# Nanobody side chains against the β-strands of NapD

A site made mostly of β-strands poses a problem of both shape and chemistry. On the bacterial chaperone NapD, glycines, alanines and branched aliphatic residues lie alongside polar and acidic ones, and a binder has to fit this uneven surface while compensating any polar group that it takes out of water. A series of nanobody (VHH) variants was ranked against this site, each compared with the running best. Every structure and binding outcome here was computed rather than measured.

Target sequence: MPISGLVITFASQVEEHSAAIESLHEVPEIEIGNASGSKLAIVVDSADKRRDQQIWNMVRELPGVIDLAVAMVAFDEDNETAERESIRNLE

Starting nanobody: QVQLQESGGGLVQPGGSLRLSCAASGFTFSPLVMYWVRQAPGEGREWVSTIRVKSGRTYYADSVKGRFTIARDNVKNTLYLLMDSLKSDDTAVYYCAAMTVSEEDFSFREHWGQGTQVTVSS

Structure prediction before any mutation:
């Protein structure tokens, strides 16, 4: 079961986007992590790819969100997940 | 610098117990998740267990559910894996891992320890 980390970038400081933050709190699969400036880290734990995609799309559509970066935690047998995460984090 | 150091591995008989520890240091931001992965000789890596650091919510692979317990001491910054009812199939190198965001550019970083050998043998 994959757990993904998402970094949300808002158009301005995270503290100015309370409606979006409240929407995130309403999703049981989401745990809100650290914030710095315009960026907010969250953890998403979903049971399947379709639910992952629904959550990622919902986050992209939140008011004030201008970017979403995704990284997945590697699990058993899933070297592809680790490789995708490495590619996304290269730079 | 982030450092993860596993300990507590060793040789144990089937049905025995072990407690693995992972001492963590050097984090600027607390990890988002921490987890255990194991690798048996000649096999790929197998995820074992995960803990979400803020909420404390835990997850287990079906192969270890009911026998292993993941826990974290937030004060000591130490992750544990309590392993009971060990079987020969549990023989592997066990790795501790953590996912963080970097202070510099707020990008994801994955950190791994060196591993500790667990051998279950009669």

Residues are numbered sequentially along each chain, without an antibody numbering scheme.

## CDR3 and the strands around target S36

Trial 1 applied F106Y, and predicted binding was reduced. Binder F106, in CDR3, had rested against target V7, N34, A35, S36, K39, L40 and A41. Tyrosine adds only a hydroxyl, which may have lacked room or a partner there, but the variant could not be placed reliably enough to tell. The starting design stayed the running best.

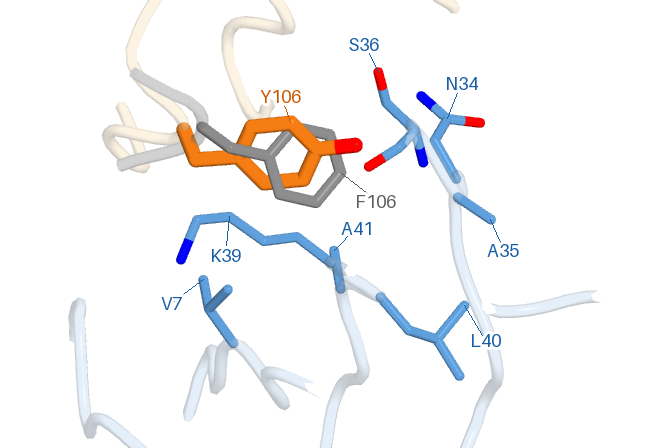
F106Y among target V7, N34, S36 and A41, with the old side chain gray, the new one orange and target residues blue. Throughout, dashed lines are the polar contacts of just the one model drawn; only those that persist from model to model count as bonds in the text.

In silico, Y35F+F106N in trial 2 lowered expected affinity sharply. Binder Y35, in CDR1, had only grazed target A74, whereas F106 had been extensively packed. No dependable pose emerged. Trading that ring for a small amide seems the likelier cause, although the two mutations were not separated.

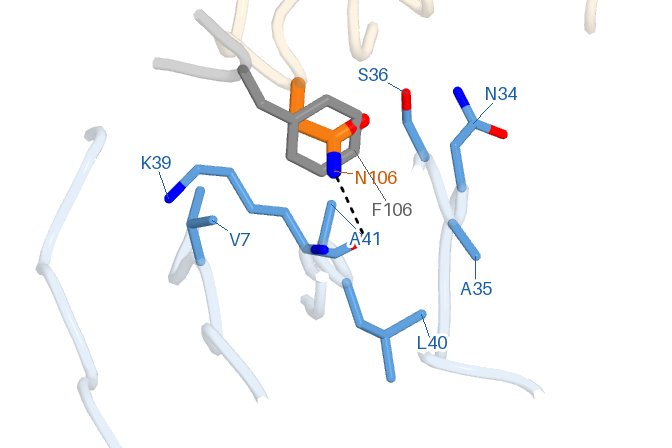
F106N with target V7, N34, A35, S36, K39, L40 and A41.

## CDR1 and CDR2 beside target N34 and I3

For F29S in trial 3, the computed guess was roughly unchanged binding. Binder F29, in CDR1, had leaned on target N34, while serine made no lasting contact. Several contacts elsewhere also rearranged. The ring apparently contributed little overall, but the mutation was not carried forward.

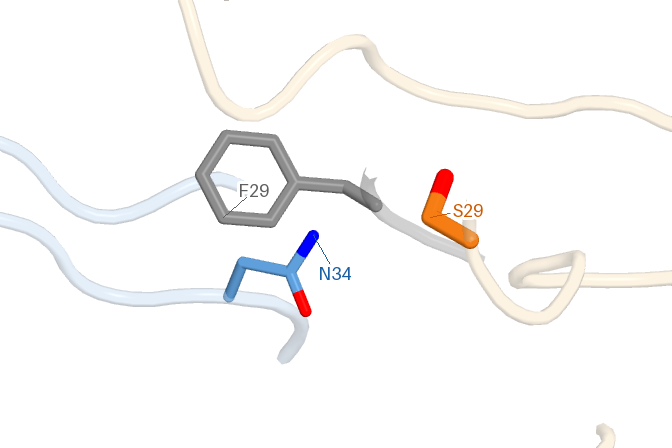
F29S beside target N34.

With T50V+R109V applied in trial 4, predicted binding was maintained. In CDR2, valine kept threonine's contact with target I3 and also reached F75 in a shifted pose. In CDR3, binder R109 had only brushed target N89, and its replacement found no steady partner. The added nonpolar contact brought no net gain, and neither mutation was kept.

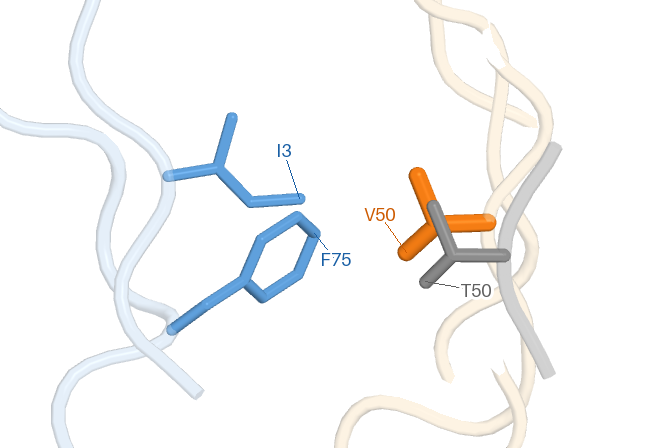
T50V with target I3 and F75.

## The strand face around target G5 and V43

Trial 5 made M99F, which raised affinity in silico. The CDR3 methionine had scarcely reached target G5, whereas phenylalanine covered G5, A71 and V73 as the pose adjusted. Glycine and alanine leave a low patch on a strand surface, which a broad, rigid ring plausibly fills better than a flexible chain. This variant became the running best.

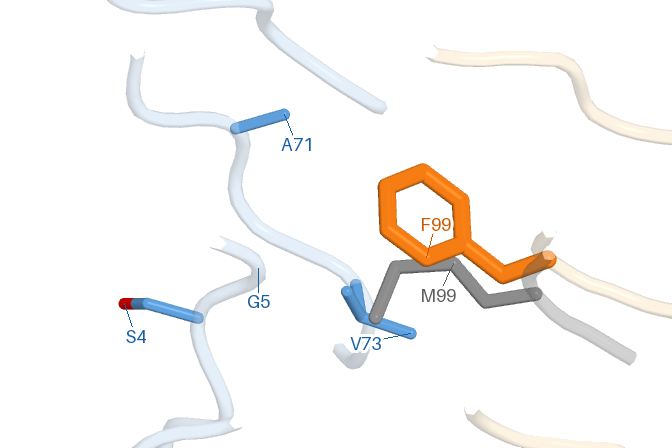
M99F with target S4, G5, A71 and V73.

For L32N in trial 6, the prediction was much weaker binding. Binder L32, in CDR1, had sat on target A41 and V43. Asparagine kept V43 and hydrogen-bonded to target E31, but the pose moved and binder F29, V33 and R52 lost packing contacts. The new bond apparently could not repay the loss of nonpolar cover.

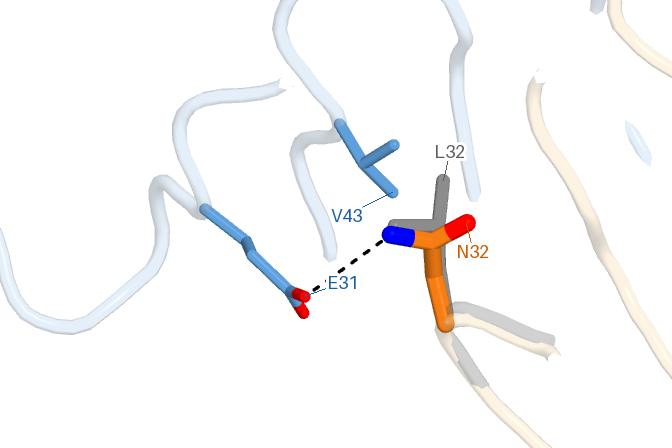
L32N near target E31 and V43, with the old binder laid onto the new pose.

## The CDRs around target E31, D45 and N34

With S30G+K54R applied in trial 7, modelled binding was reduced. Binder position 30, in CDR1, stayed marginal to target N34. In CDR2, arginine kept lysine's hydrogen bonds to target E31 and I32 and added contact with G33. However, the pose shifted, and binder R52 lost its salt bridge to target E31, which may have outweighed the gain.

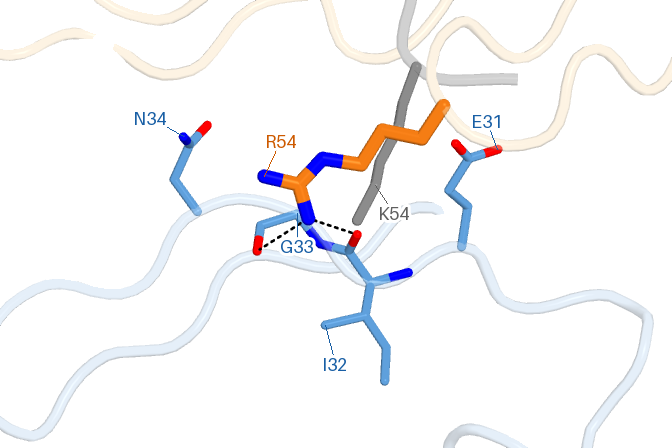
K54R with target E31, I32, G33 and N34.

In silico, Y59G in trial 8 raised predicted affinity. Binder Y59, in CDR2, had touched target M1, I3 and D45 and hydrogen-bonded to D45, while glycine held no stable contact. The contacts do not explain the improvement. Y59G joined M99F in the running best.

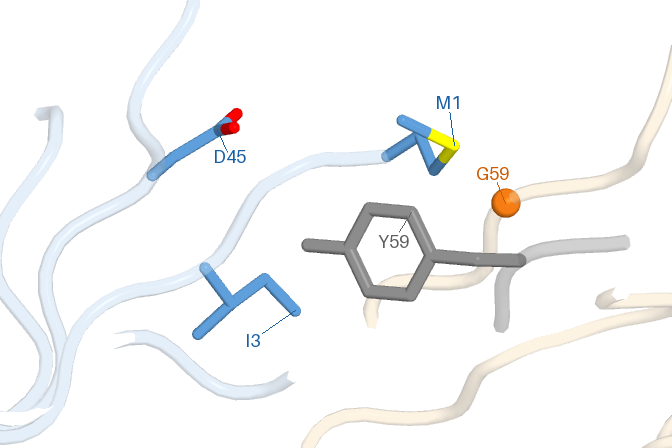
Y59G with target M1, I3 and D45.

Trial 9 combined K54R+F108W, and the expectation was weaker binding. Binder R54 again reached target G33, now also bonding to its backbone. In CDR3, F108 had spanned target G5, L6, V7, A69, V70, A71 and R84. Tryptophan kept only G5 and L6 of these, turning toward A41 and V43 and bonding to the L6 backbone. The larger ring may have fitted less well, but K54R could share the blame.

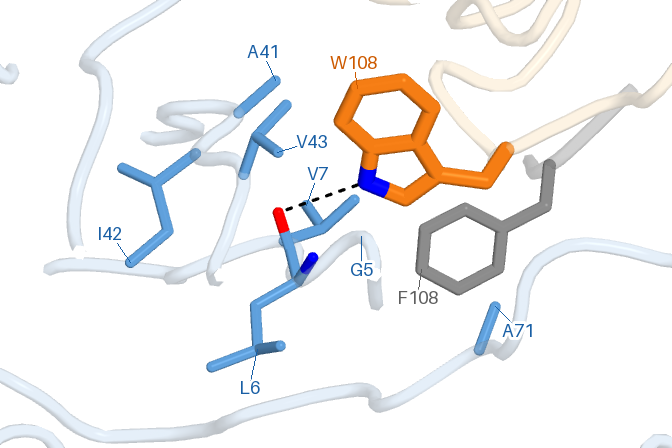
F108W with target G5, L6, V7, A41, V43 and A71.

With L32Y+S107Q applied in trial 10, predicted binding was enhanced. Tyrosine retained leucine's contacts with target A41 and V43, extended to G33 and N34, and hydrogen-bonded to both the backbone and side chain of N34. Unlike asparagine, it seemed to add polar bonds without giving up nonpolar cover. Binder position 107, in CDR3, merely exchanged a glancing contact with target R84 for one with V7. The pose shifted, bringing binder F108 onto target A41 and V43. Both mutations entered the running best.

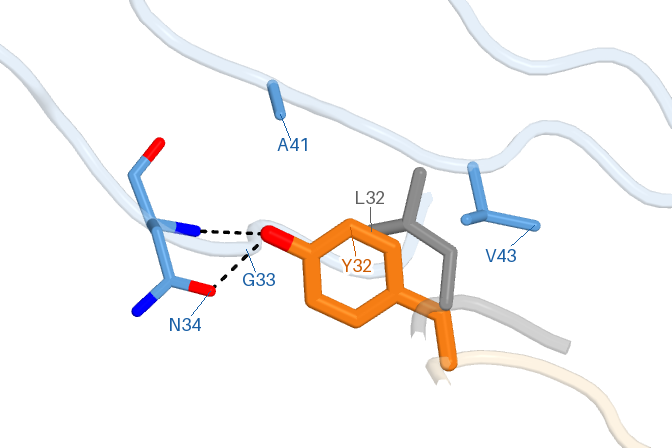
L32Y with target G33, N34, A41 and V43.

## CDR3 around target V7 and A41

Trial 11 made R57L+F106R, which greatly lowered affinity in silico. Binder R57, in CDR2, had been at the fringe of target D45, while F106 still occupied its patch around target V7, L40 and A41. The variant had no trustworthy pose. Burying a charge in place of the ring would probably be costly, though R57L was not tested alone.

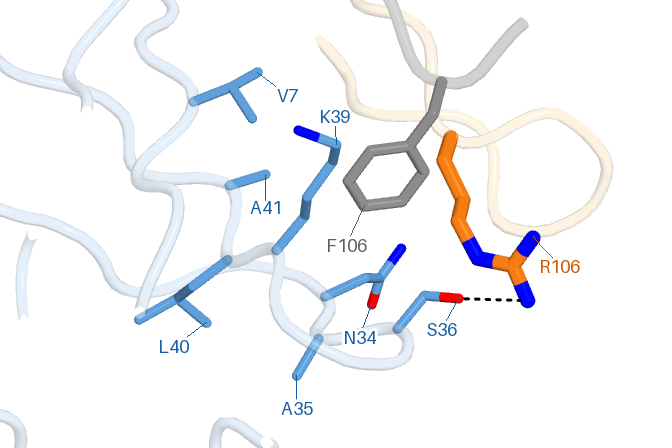
F106R with target V7, N34, S36, K39, L40 and A41.

For F106V+F108L in trial 12, the computed guess was far weaker binding. Binder V106 no longer reached target V7, N34 or A35, and L108 gave up target V7 and V43 while gaining A71. The pose moved and several CDR1 contacts disappeared. Both replacements were hydrophobic, which suggests that size and shape mattered as well.

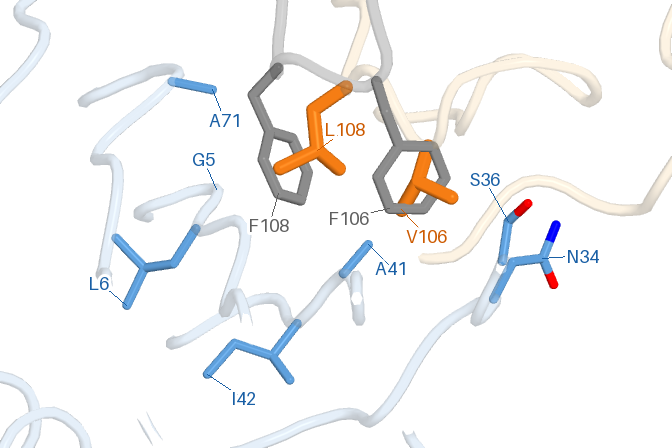
F106V+F108L with target G5, L6, N34, S36, A41 and A71.

With F29D+F106H applied in trial 13, predicted binding fell steeply. The binder phenylalanines had both contacted target N34, and no reliable placement was found for their replacements. Histidine is aromatic but smaller and more polar. The earlier tolerance of F29S points toward position 106, although a new charge at 29 could also have hurt.

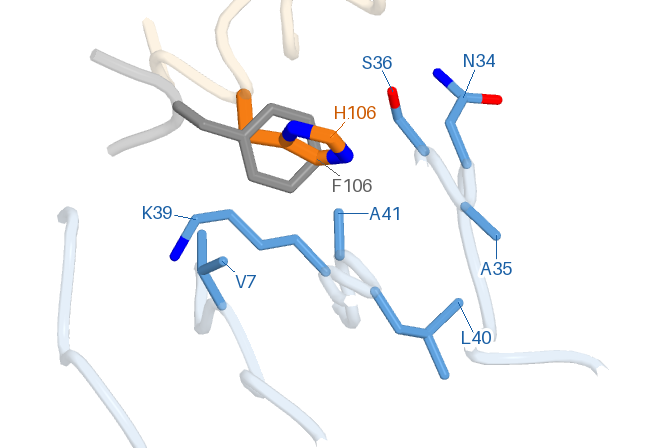
F106H with target V7, N34, S36, K39, L40 and A41.

In silico, F106M+F108Y in trial 14 lowered expected affinity by a wide margin. Methionine, like valine, missed target V7, N34 and A35. Tyrosine bonded to the backbone of target I42 but left A41 and V43, and binder E110 lost its hold on target A74. Lost packing probably outweighed the new bond, though neither mutation's share is known.

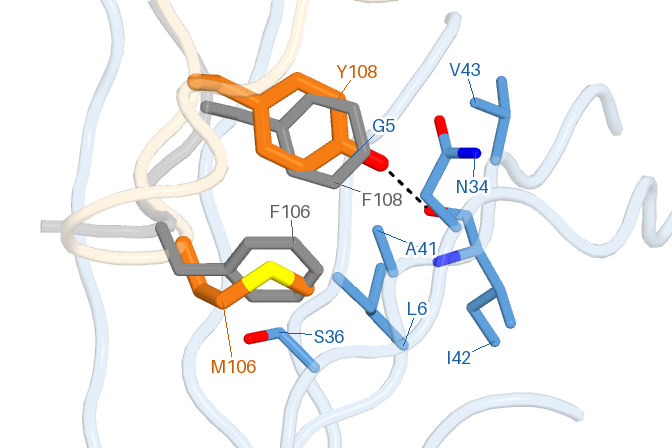
F106M+F108Y with target G5, L6, N34, S36, A41, I42 and V43.

## CDR1 and CDR3 across the strand face

Trial 15 made F99N, and the prediction was much weaker binding. Binder F99 had covered target S4, G5, A71 and V73, whereas asparagine only skimmed V73. Together with the methionine comparison, this suggests that the patch favored a broad nonpolar side chain.

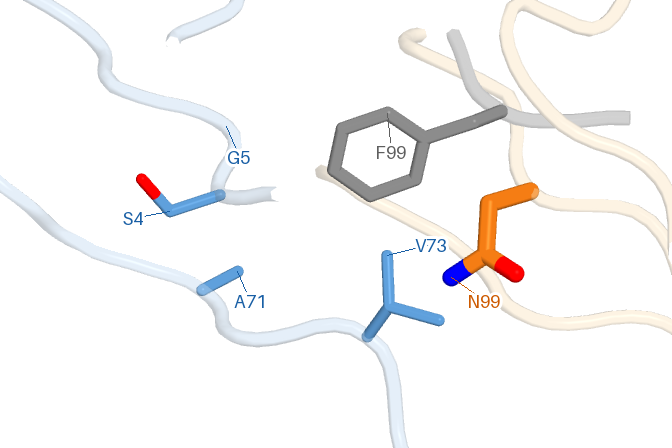
F99N with target S4, G5, A71 and V73.

With Y32L applied in trial 16, modelled binding was greatly reduced. Leucine touched only target V43 in a shifted pose, losing G33, A41 and all contact with N34, including the hydrogen bonds. Because binder Q107 remained, this reversal supports tyrosine as the source of the gain in trial 10.

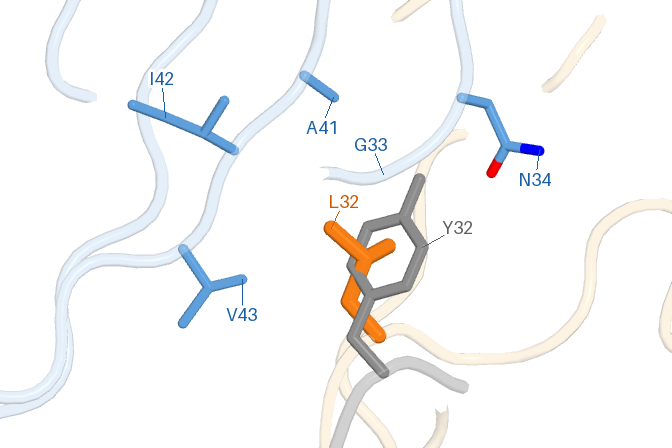
Y32L with target G33, N34, A41, I42 and V43.

In silico, F108T in trial 17 cut predicted affinity severely. Binder F108 had bridged target G5, L6 and V7 on one strand and A41 and V43 on another. Threonine is presumably too short to do the same, although the variant's pose was too uncertain to show this.

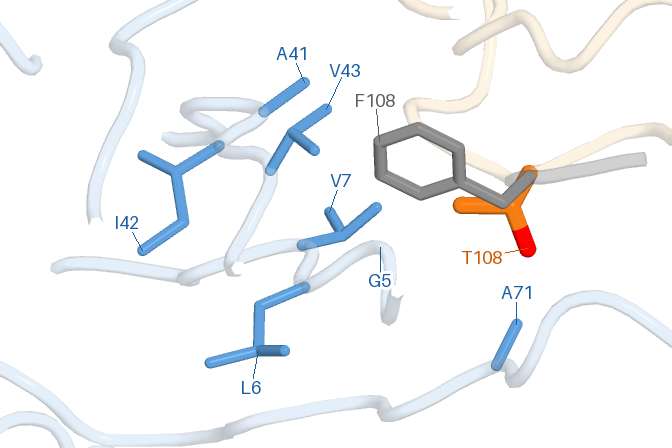
F108T near target G5, L6, V7, A41 and V43, with the variant laid onto the earlier design's pose.

For S55N+Q107Y in trial 18, the expectation was far weaker binding. Binder position 55, in CDR2, stayed at the edge of target E31, and tyrosine lost glutamine's faint contact with target V7. These local changes hardly explain the result. The cause may lie in the shifted pose, in which binder F29, Y32 and Y35 lost contact with target N34, A41 and V73, respectively.

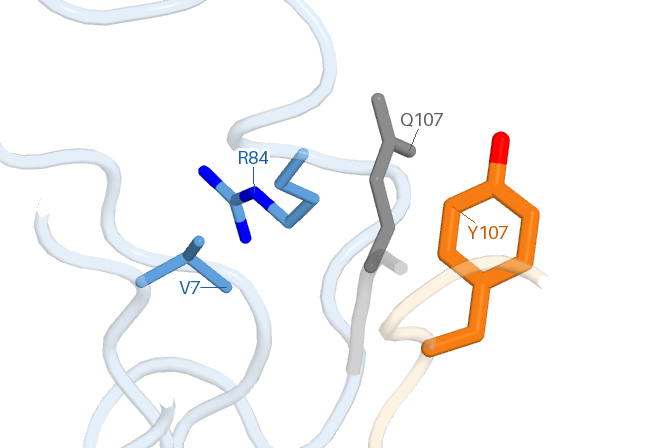
Q107Y with target V7 and R84.

With F106L applied in trial 19, predicted binding dropped markedly. Leucine kept target V7, N34, S36, K39 and L40 but missed A35 and A41, and the pose moved at the expense of CDR1 contacts. This single mutation suggests that hydrophobicity alone could not replace the flat phenyl ring.

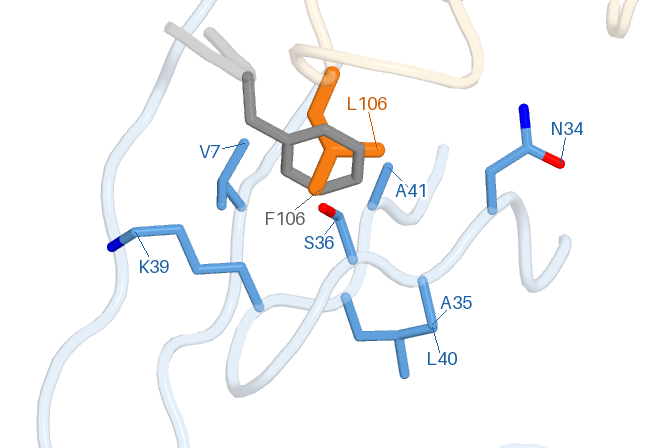
F106L with target V7, N34, A35, S36, K39, L40 and A41.

## The whole interface

The best design overall was that of trial 10, carrying L32Y+Y59G+M99F+S107Q. It ranked far above the start, and its interface was predicted with confidence.

Final nanobody: QVQLQESGGGLVQPGGSLRLSCAASGFTFSPYVMYWVRQAPGEGREWVSTIRVKSGRTGYADSVKGRFTIARDNVKNTLYLLMDSLKSDDTAVYYCAAFTVSEEDFQFREHWGQGTQVTVSS

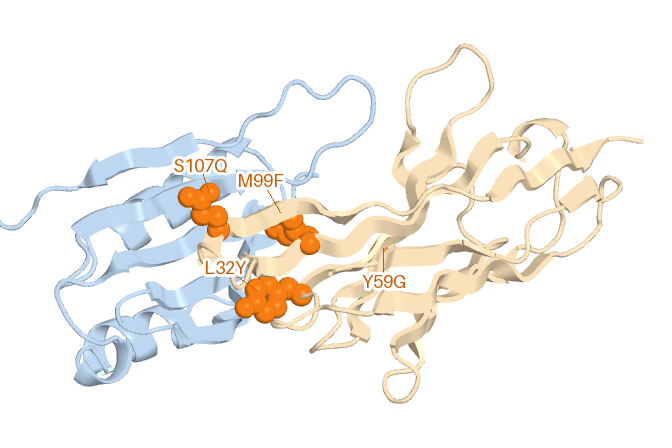
The final complex, with the target pale blue, the binder pale orange and side chains that differ from the start as orange spheres.

The predictions favored aromatic cover of NapD's strands. In CDR3, that meant phenylalanine at 99 over target G5, A71 and V73, at 106 against V7 and the region from N34 to A41, and at 108 across G5 to V7, A41 and V43. In CDR1, they favored tyrosine at 32, which combined packing with hydrogen bonds to target N34. Around this core, binder R52 formed salt bridges with target E31 and D45, while binder Y35, W47 and E110 met the target loop from V73 to F75.

Binder position 29 tolerated serine, and 59 did better as glycine, so a contact alone did not make a side chain valuable. The predictions disfavored shrinking the core rings, even to other hydrophobic residues, and every variant that replaced phenylalanine at 99, 106 or 108 ranked lower. They also argued against gaining a hydrogen bond at the cost of packing on the strands.